The target is an IS200/IS605 family transposase from the Microgenomates group, or possibly one domain of it: MEIKHITHTAYDITYHFTFIPKYRKRKLVGNIKKRLDGMIRFCAQINNFEIVELNIQPDHIHLLLGAKPTYSPSRIMQLIKGGTSKKLRELFPSLEEAVWANSFWSEGYFVGTVGHRNLSSVIKYVQDQ

The starting design is a 63-residue minibinder: MIEEKILNIRVEVGGKIYQPTIKVRYEKETIKIFETEQEDPHETMSAEIMYAIDDEAKRQLRQ

Structure prediction before any mutation:
């Protein structure tokens, strides 16, 4: 078929991201959780990221995401954190003033690459959180 | 100034020992950590573990 599929197909990297809200209340529940889930999936869709697994806990997020090697982990997080923070502010303006006086997300994030051999076990780990 | 450093971490959370080797990207002047990369992503389970690792990393960076 097309030779380009064989020679130019980027080899996607699977990342396990973990990140937390800056304001330490357990706010990722109910409508916020529901909306956040959709926002992350939408951000992934428009940037051609693959959501392998997404687990939103009340005070942290596990995100198993596939992306082309041209995207750095920091760029991926910038897109997701920035997009979700902006939209959450629009949808939930009544959250405590201290929440919106600061960044919604903590500055840092944890990241690891997931090899093909480990993918099934990491998926199960993220699901079981 | 953003620097990178590899750290060997040992923290105890909930009676269990976590010993990841991590690579951190951090601001040297303030010791603010922007990214923590782990070789084994199974080592980060919850916010409590992340806080413990972050605290220990900052302690080592200040030495």
């Amino acid at each position: 078929m097309e030779i380009k599929h064989i020679t130019h197909t980027a080899y996607d990297i699977t990342y396990h991201f973990t990140f937390i809200p800056k304001y330490r209340k357990r706010k990722l529940v109910g409508n916020i959780k529901k909306r956040l889930d959709g926002m992350i999936r939408f951000c992934a869709q428009i940037n051609n990221f693959e959501i392998v697994e997404l687990n939103i806990q009340p005070d942290h997020i596990h995100l198993l995401l596939g992306a082309k090697p041209t995207y750095s982990p920091s760029r991926i997080m910038q897109l997701i954190k920035g997009g979700t923070s902006k939209k959450l502010r629009e949808l939930f303006p009544s959250l405590e003033e201290a929440v919106w006086a600061n960044s919604f997300w903590s500055e840092g994030y944890f990241v690891g690459t997931v090899g093909h051999r480990n993918l099934s076990s990491v998926i199960k780990y993220v699901q079981d959180q | 100034m953003i620097e990178e450093k590899i750290l060997n971490i040992r923290v105890e959370v909930g009676g269990k020992i976590y010993q990841p080797t991590i690579k951190v990207r951090y601001e040297k002047e303030t010791i603010k950590i922007f990214e923590t990369e782990q070789e084994d992503p199974h080592e980060t389970m919850s916010a409590e573990i992340m806080y413990a690792i972050d605290d220990e990393a900052k302690r080592q960076l200040r030495q």

The site centers on the target's β-sheet. The binder's third strand pairs with target Y109 and V111, while its helices cover T18, I20 and F110 and reach Y125 on a target helix. Every structure and binding effect here comes from computation, not experiment. Mutations are always in the binder, and each is made on the working design, the best so far.

## Design 1: E37→D

E37, on the third strand, rests against target V111. Given E37→D, the variant is expected to fall short of the starting design, and it cannot be placed reliably on the target. Aspartate keeps the charge but is a carbon shorter, so reach may matter.

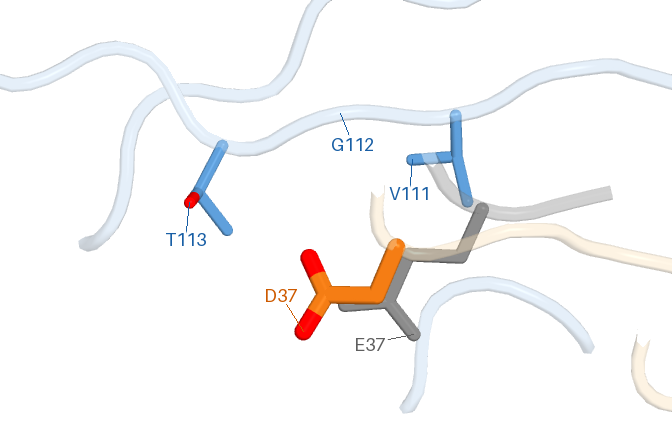
E37→D near target V111, G112 and T113, with the old side chain gray, the new one orange and the target's residues blue. Here and below, any dashes link polar atoms that lie close in one sampled model; only those that persist from model to model count as bonds in the text.

## Design 2: F34→L/Y51→R

F34 makes a backbone hydrogen bond with target Y109, and Y51, in the second helix, lies against target I20 and R24. Predicted binding trails the working design's by a wide margin. The binding mode is uncertain, and either lost aromatic ring could be responsible.

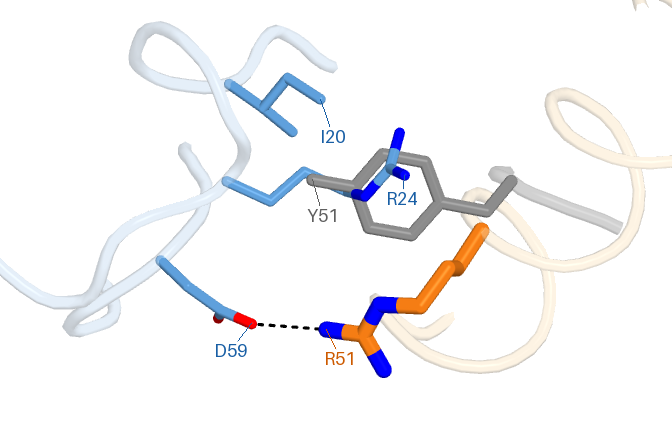
Y51→R beside target I20, R24 and D59.

## Design 3: Q38→L/T44→H/M45→L

Q38 and T44 both touch target F110. All three residues make backbone hydrogen bonds to the target: Q38 to V111, T44 to Y125, and M45 to H62 and Y125. With these mutations, the modelled complex seems more loosely bound. No dependable arrangement emerges to single out a cause.

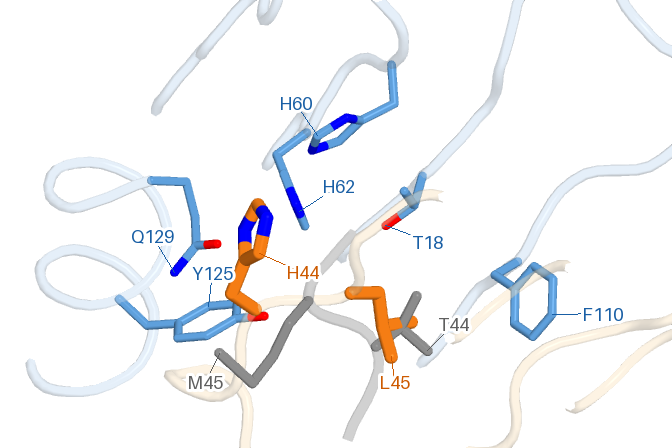
T44→H/M45→L laid onto the earlier design's pose, near target H62, F110 and Y125.

## Design 4: H42→L/T44→F/M50→D

H42 leans on target V122 and Y125, T44 on F110, and M50 on T18, I20 and F110. We'd expect weaker binding from this variant, whose placement is unresolved. A charge on that largely hydrophobic patch is a plausible cost, though the other mutations may contribute.

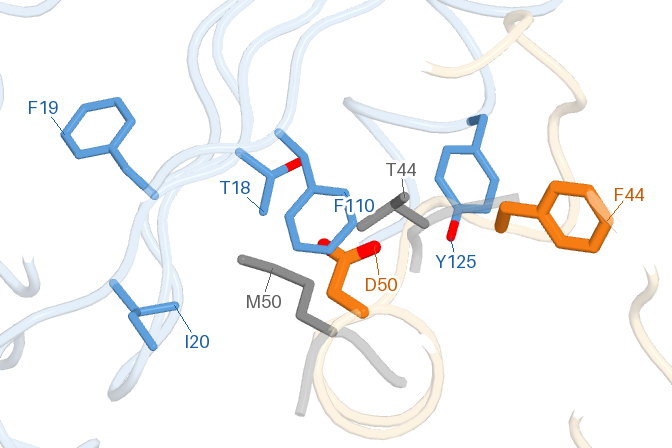
M50→D and T44→F near target T18, I20, F110 and Y125.

## Design 5: E35→I

E35 hydrogen-bonds to target Y109 and lies against both it and V111. The variant is expected to fall short of the working design, with no clear docking position. Isoleucine suits strands, but its side chain cannot hydrogen-bond, which may explain the loss.

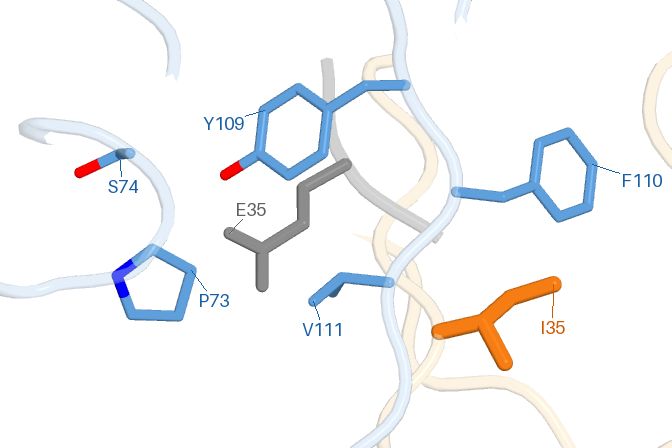
E35→I overlaid on the earlier design's pose, near target Y109 and V111.

## Design 6: R25→S

R25, on the second strand, only grazes target S74. Predicted binding trails the working design's, and the binder's position is uncertain. So faint a contact hardly explains the drop.

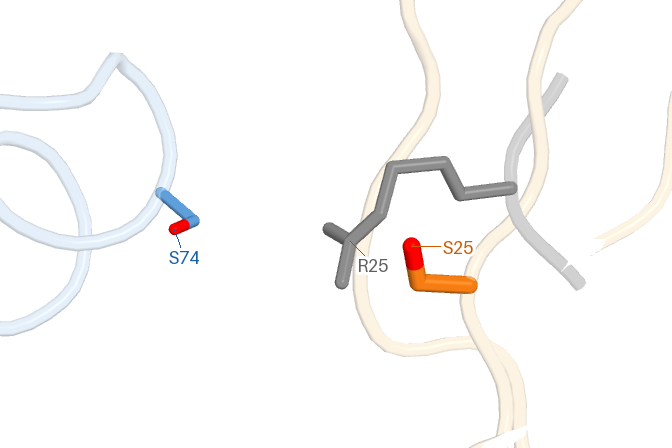
R25→S beside target S74.

## Design 7: K32→E

K32, on the third strand, brushes target E107. With K32→E, the modelled complex seems more loosely bound and has no reliable geometry. Reversing the charge next to a glutamate may introduce repulsion.

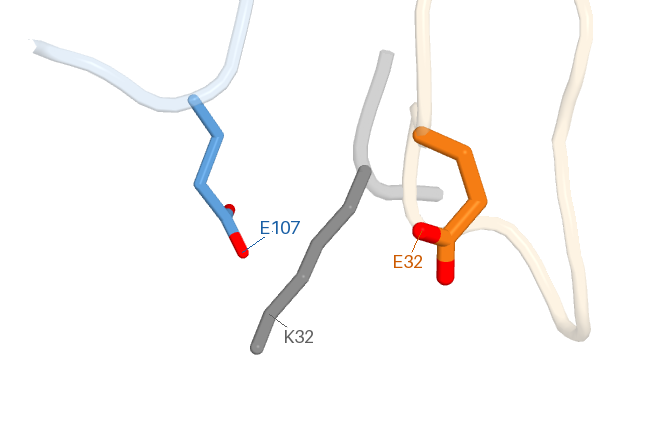
K32→E laid onto the earlier design's pose, beside target E107.

## Design 8: R25→I/E37→N/Y51→F

These positions meet target S74, V111, and the I20/R24 pair, respectively. We'd expect much weaker binding, and the model offers no trustworthy complex. Positions 25 and 37 have each proved sensitive alone, so the tyrosine's lost hydroxyl need not be the cause.

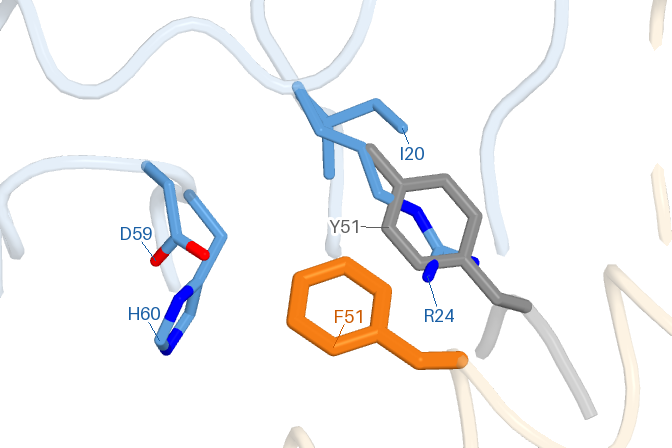
Y51→F near target I20, R24, D59 and H60.

## Design 9: M50→S

M50 spans target T18, I20 and F110. Given serine here, the variant is expected to fall far short of the working design, and its placement is unclear. As with the aspartate in design 4, a short polar side chain probably cannot cover this greasy surface.

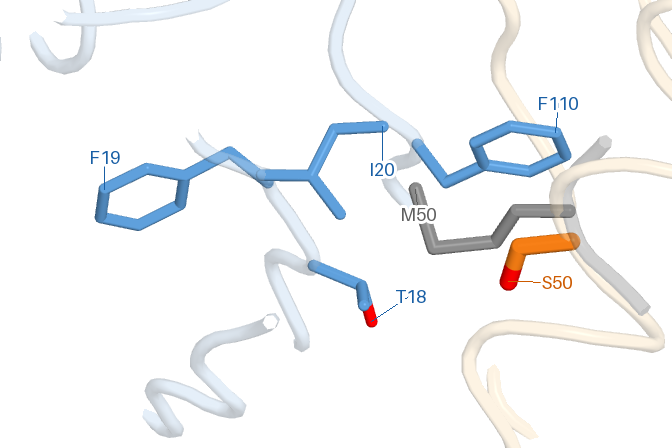
M50→S overlaid on the earlier design's pose, near target T18, I20 and F110.

## Design 10: R25→N

Asparagine now replaces the arginine that skims target S74. Predicted binding lags far behind, again without a settled binding mode. Every replacement tried is shorter and uncharged, so arginine's length or charge may matter, perhaps to the binder's own fold.

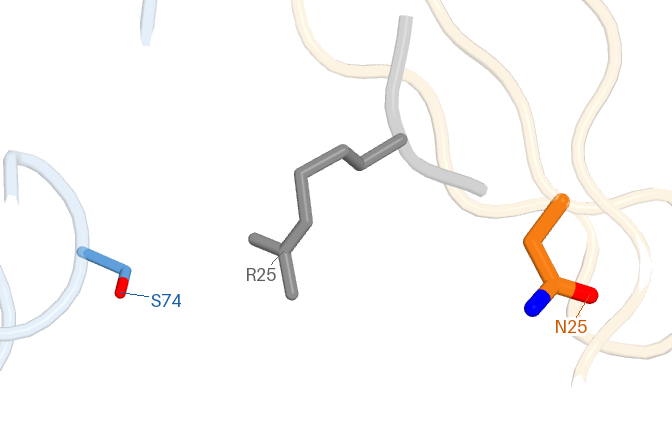
R25→N laid onto the earlier design's pose, beside target S74.

## Design 11: Y51→R

This time only the tyrosine against target I20 and R24 changes. With Y51→R, the modelled complex seems more tightly bound, and this becomes the working design. R51 lightly touches target D59, so charge attraction may help. The loss in design 2 now points to F34→L, alone or in combination.

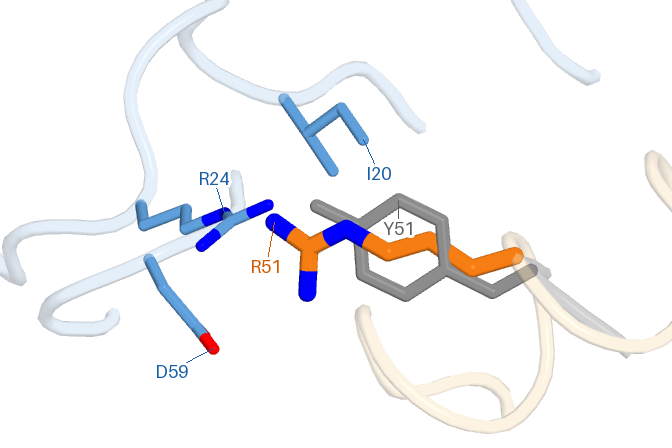
Y51→R near target I20, R24 and D59.

## Design 12: E35→K/P41→R/A47→P

E35 hydrogen-bonds to target Y109, P41 sits against H16, G112 and V114, and A47 touches D59. We'd expect much weaker binding than the working design's, with no convincing placement. A reversed charge, a bulky arginine and a proline in the second helix are all possible causes.

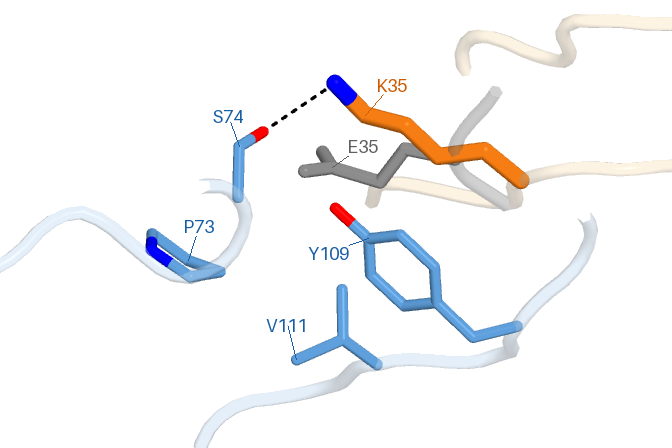
E35→K near target P73, S74, Y109 and V111.

## Design 13: Q19→E/E43→L/M45→E

Q19 and E43 have no lasting target contact. M45, in the first helix, touches target F110 and bonds through its backbone to H62 and Y125. The variant is expected to far surpass the working design, and all three mutations carry forward.

E19 and L43 stay clear of the target, while E45 skims H60, Y125 and Q129. Binder P41 leaves target H16 to rest on Y125 and hydrogen-bond to it, and T44 gains a hydrogen bond to target T18. The first helix may be seated better, though no one mutation can take the credit.

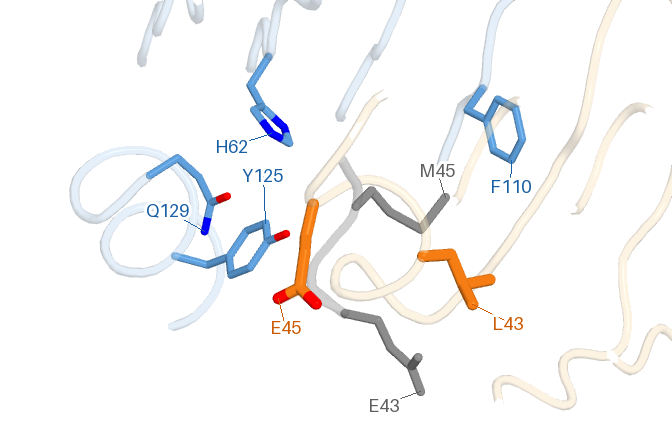
M45→E and E43→L near target H62, F110, Y125 and Q129.

## Design 14: Q38→N

Q38 pairs backbone to backbone with target V111. Predicted binding resembles the working design's, so glutamine stays. N38 keeps the same bond, which presumably does not depend on side-chain length.

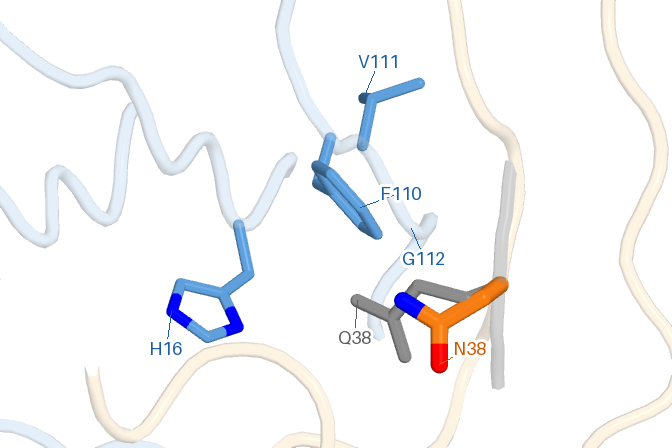
Q38→N near target H16, F110, V111 and G112.

## Design 15: I33→S/F34→Y/E45→Y

I33 grazes target E107 and G108, F34 touches E107 and pairs with Y109, and E45 skims H60, Y125 and Q129. With these mutations, the modelled complex seems far more loosely bound.

The binder shifts. S33 now meets target Y109, Y34 pairs with Y109 and V111, and E35 and T36 lose their bonds to Y109. Y45 makes only light contacts. The strand appears to have slipped out of register, a likely cost that cannot be assigned to one mutation.

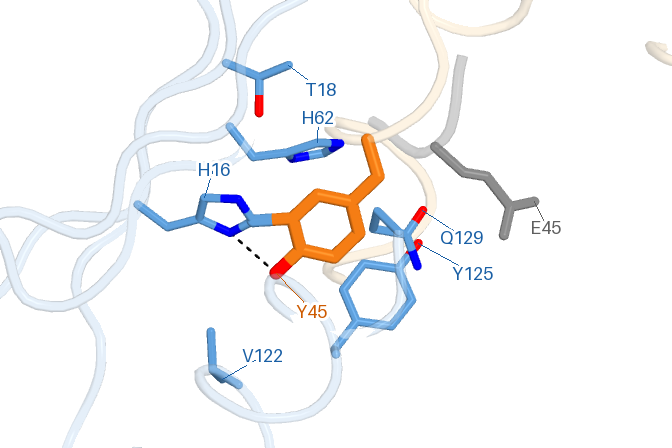
E45→Y near target T18, H62, Y125 and Q129.

## Design 16: E35→G/P41→N

E35 lies against and hydrogen-bonds to target Y109, and P41 does the same with Y125. We'd expect much weaker binding, and the binder's position is in doubt. Both mutations add backbone flexibility and remove a side chain resting on a tyrosine, so either could hurt.

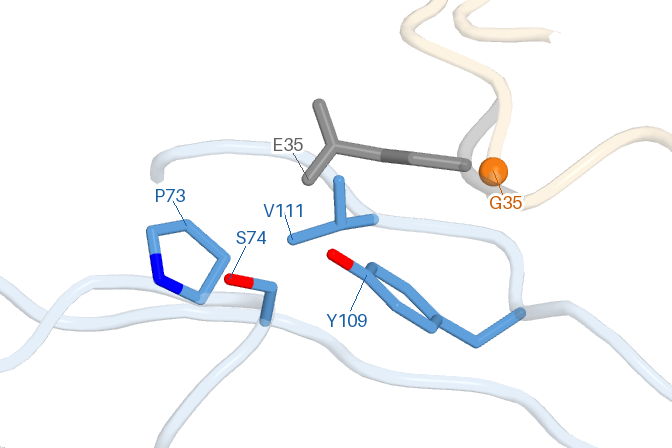
E35→G overlaid on the earlier design's pose, near target Y109 and V111.

## Design 17: P20→G/E27→D

Both residues sit on the second strand without steady target contact. The variant is expected to surpass the working design and replaces it. Neither new residue engages the target. The backbone of E45 gains a hydrogen bond to target H60, while the F34 bond to Y109 and the T44 bond to T18 disappear. These contacts don't explain the gain, which may arise within the binder.

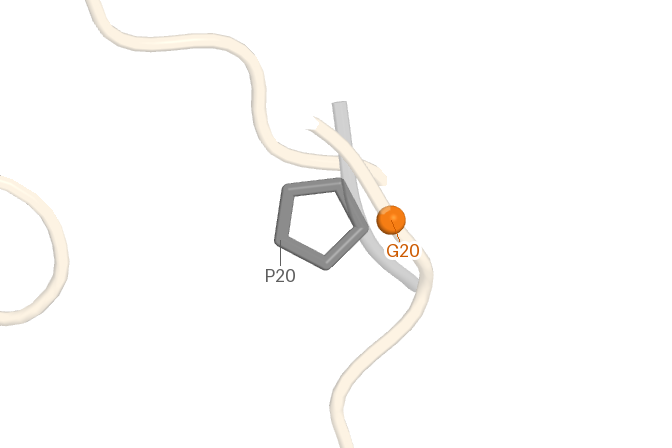
P20→G, with no target residue close enough to be drawn.

## What the target wants

The best design overall is design 17, carrying Q19→E/P20→G/E27→D/E43→L/M45→E/Y51→R: MIEEKILNIRVEVGGKIYEGTIKVRYDKETIKIFETEQEDPHLTESAEIMRAIDDEAKRQLRQ

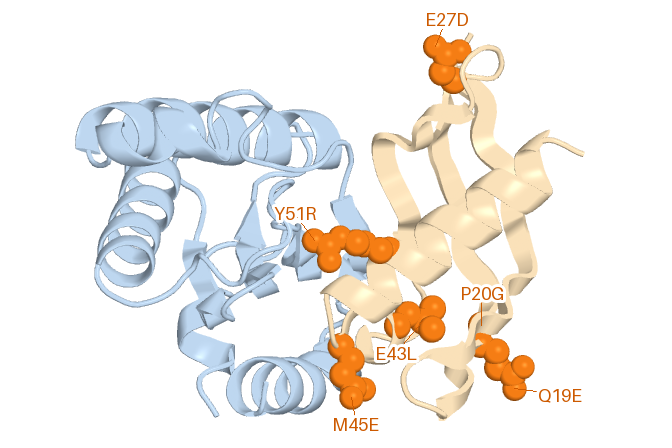
The whole final complex, with the target pale blue, the binder pale orange and side chains that differ from the start as orange spheres.

Its interface is confidently modelled, and its predicted binding is far stronger than the starting design's.

The predictions favor a strand held in register, with binder T36 and Q38 pairing with the target's Y109–V111 backbone. Position 35 does best with glutamate bonding to target Y109, position 37 prefers glutamate to aspartate, and position 38 accepts either amide.

They also favor covering target T18, I20 and F110 with a long hydrophobic side chain at binder position 50, flanked by T44, A47 and I53. Binder P41 and H42 rest on target Y125, and the backbones of T44 and E45 bond to target H62 and H60, although glutamate at 45 was never tried alone. Arginine is preferred to tyrosine at 51, where it ends up against target I20 and R24 despite sharing the latter's charge.

The computed results argue against short polar residues at 50, an acid at 32, and replacing E35 or R25. They also suggest caution at F34, since both designs that change it, each alongside other mutations, fare far worse.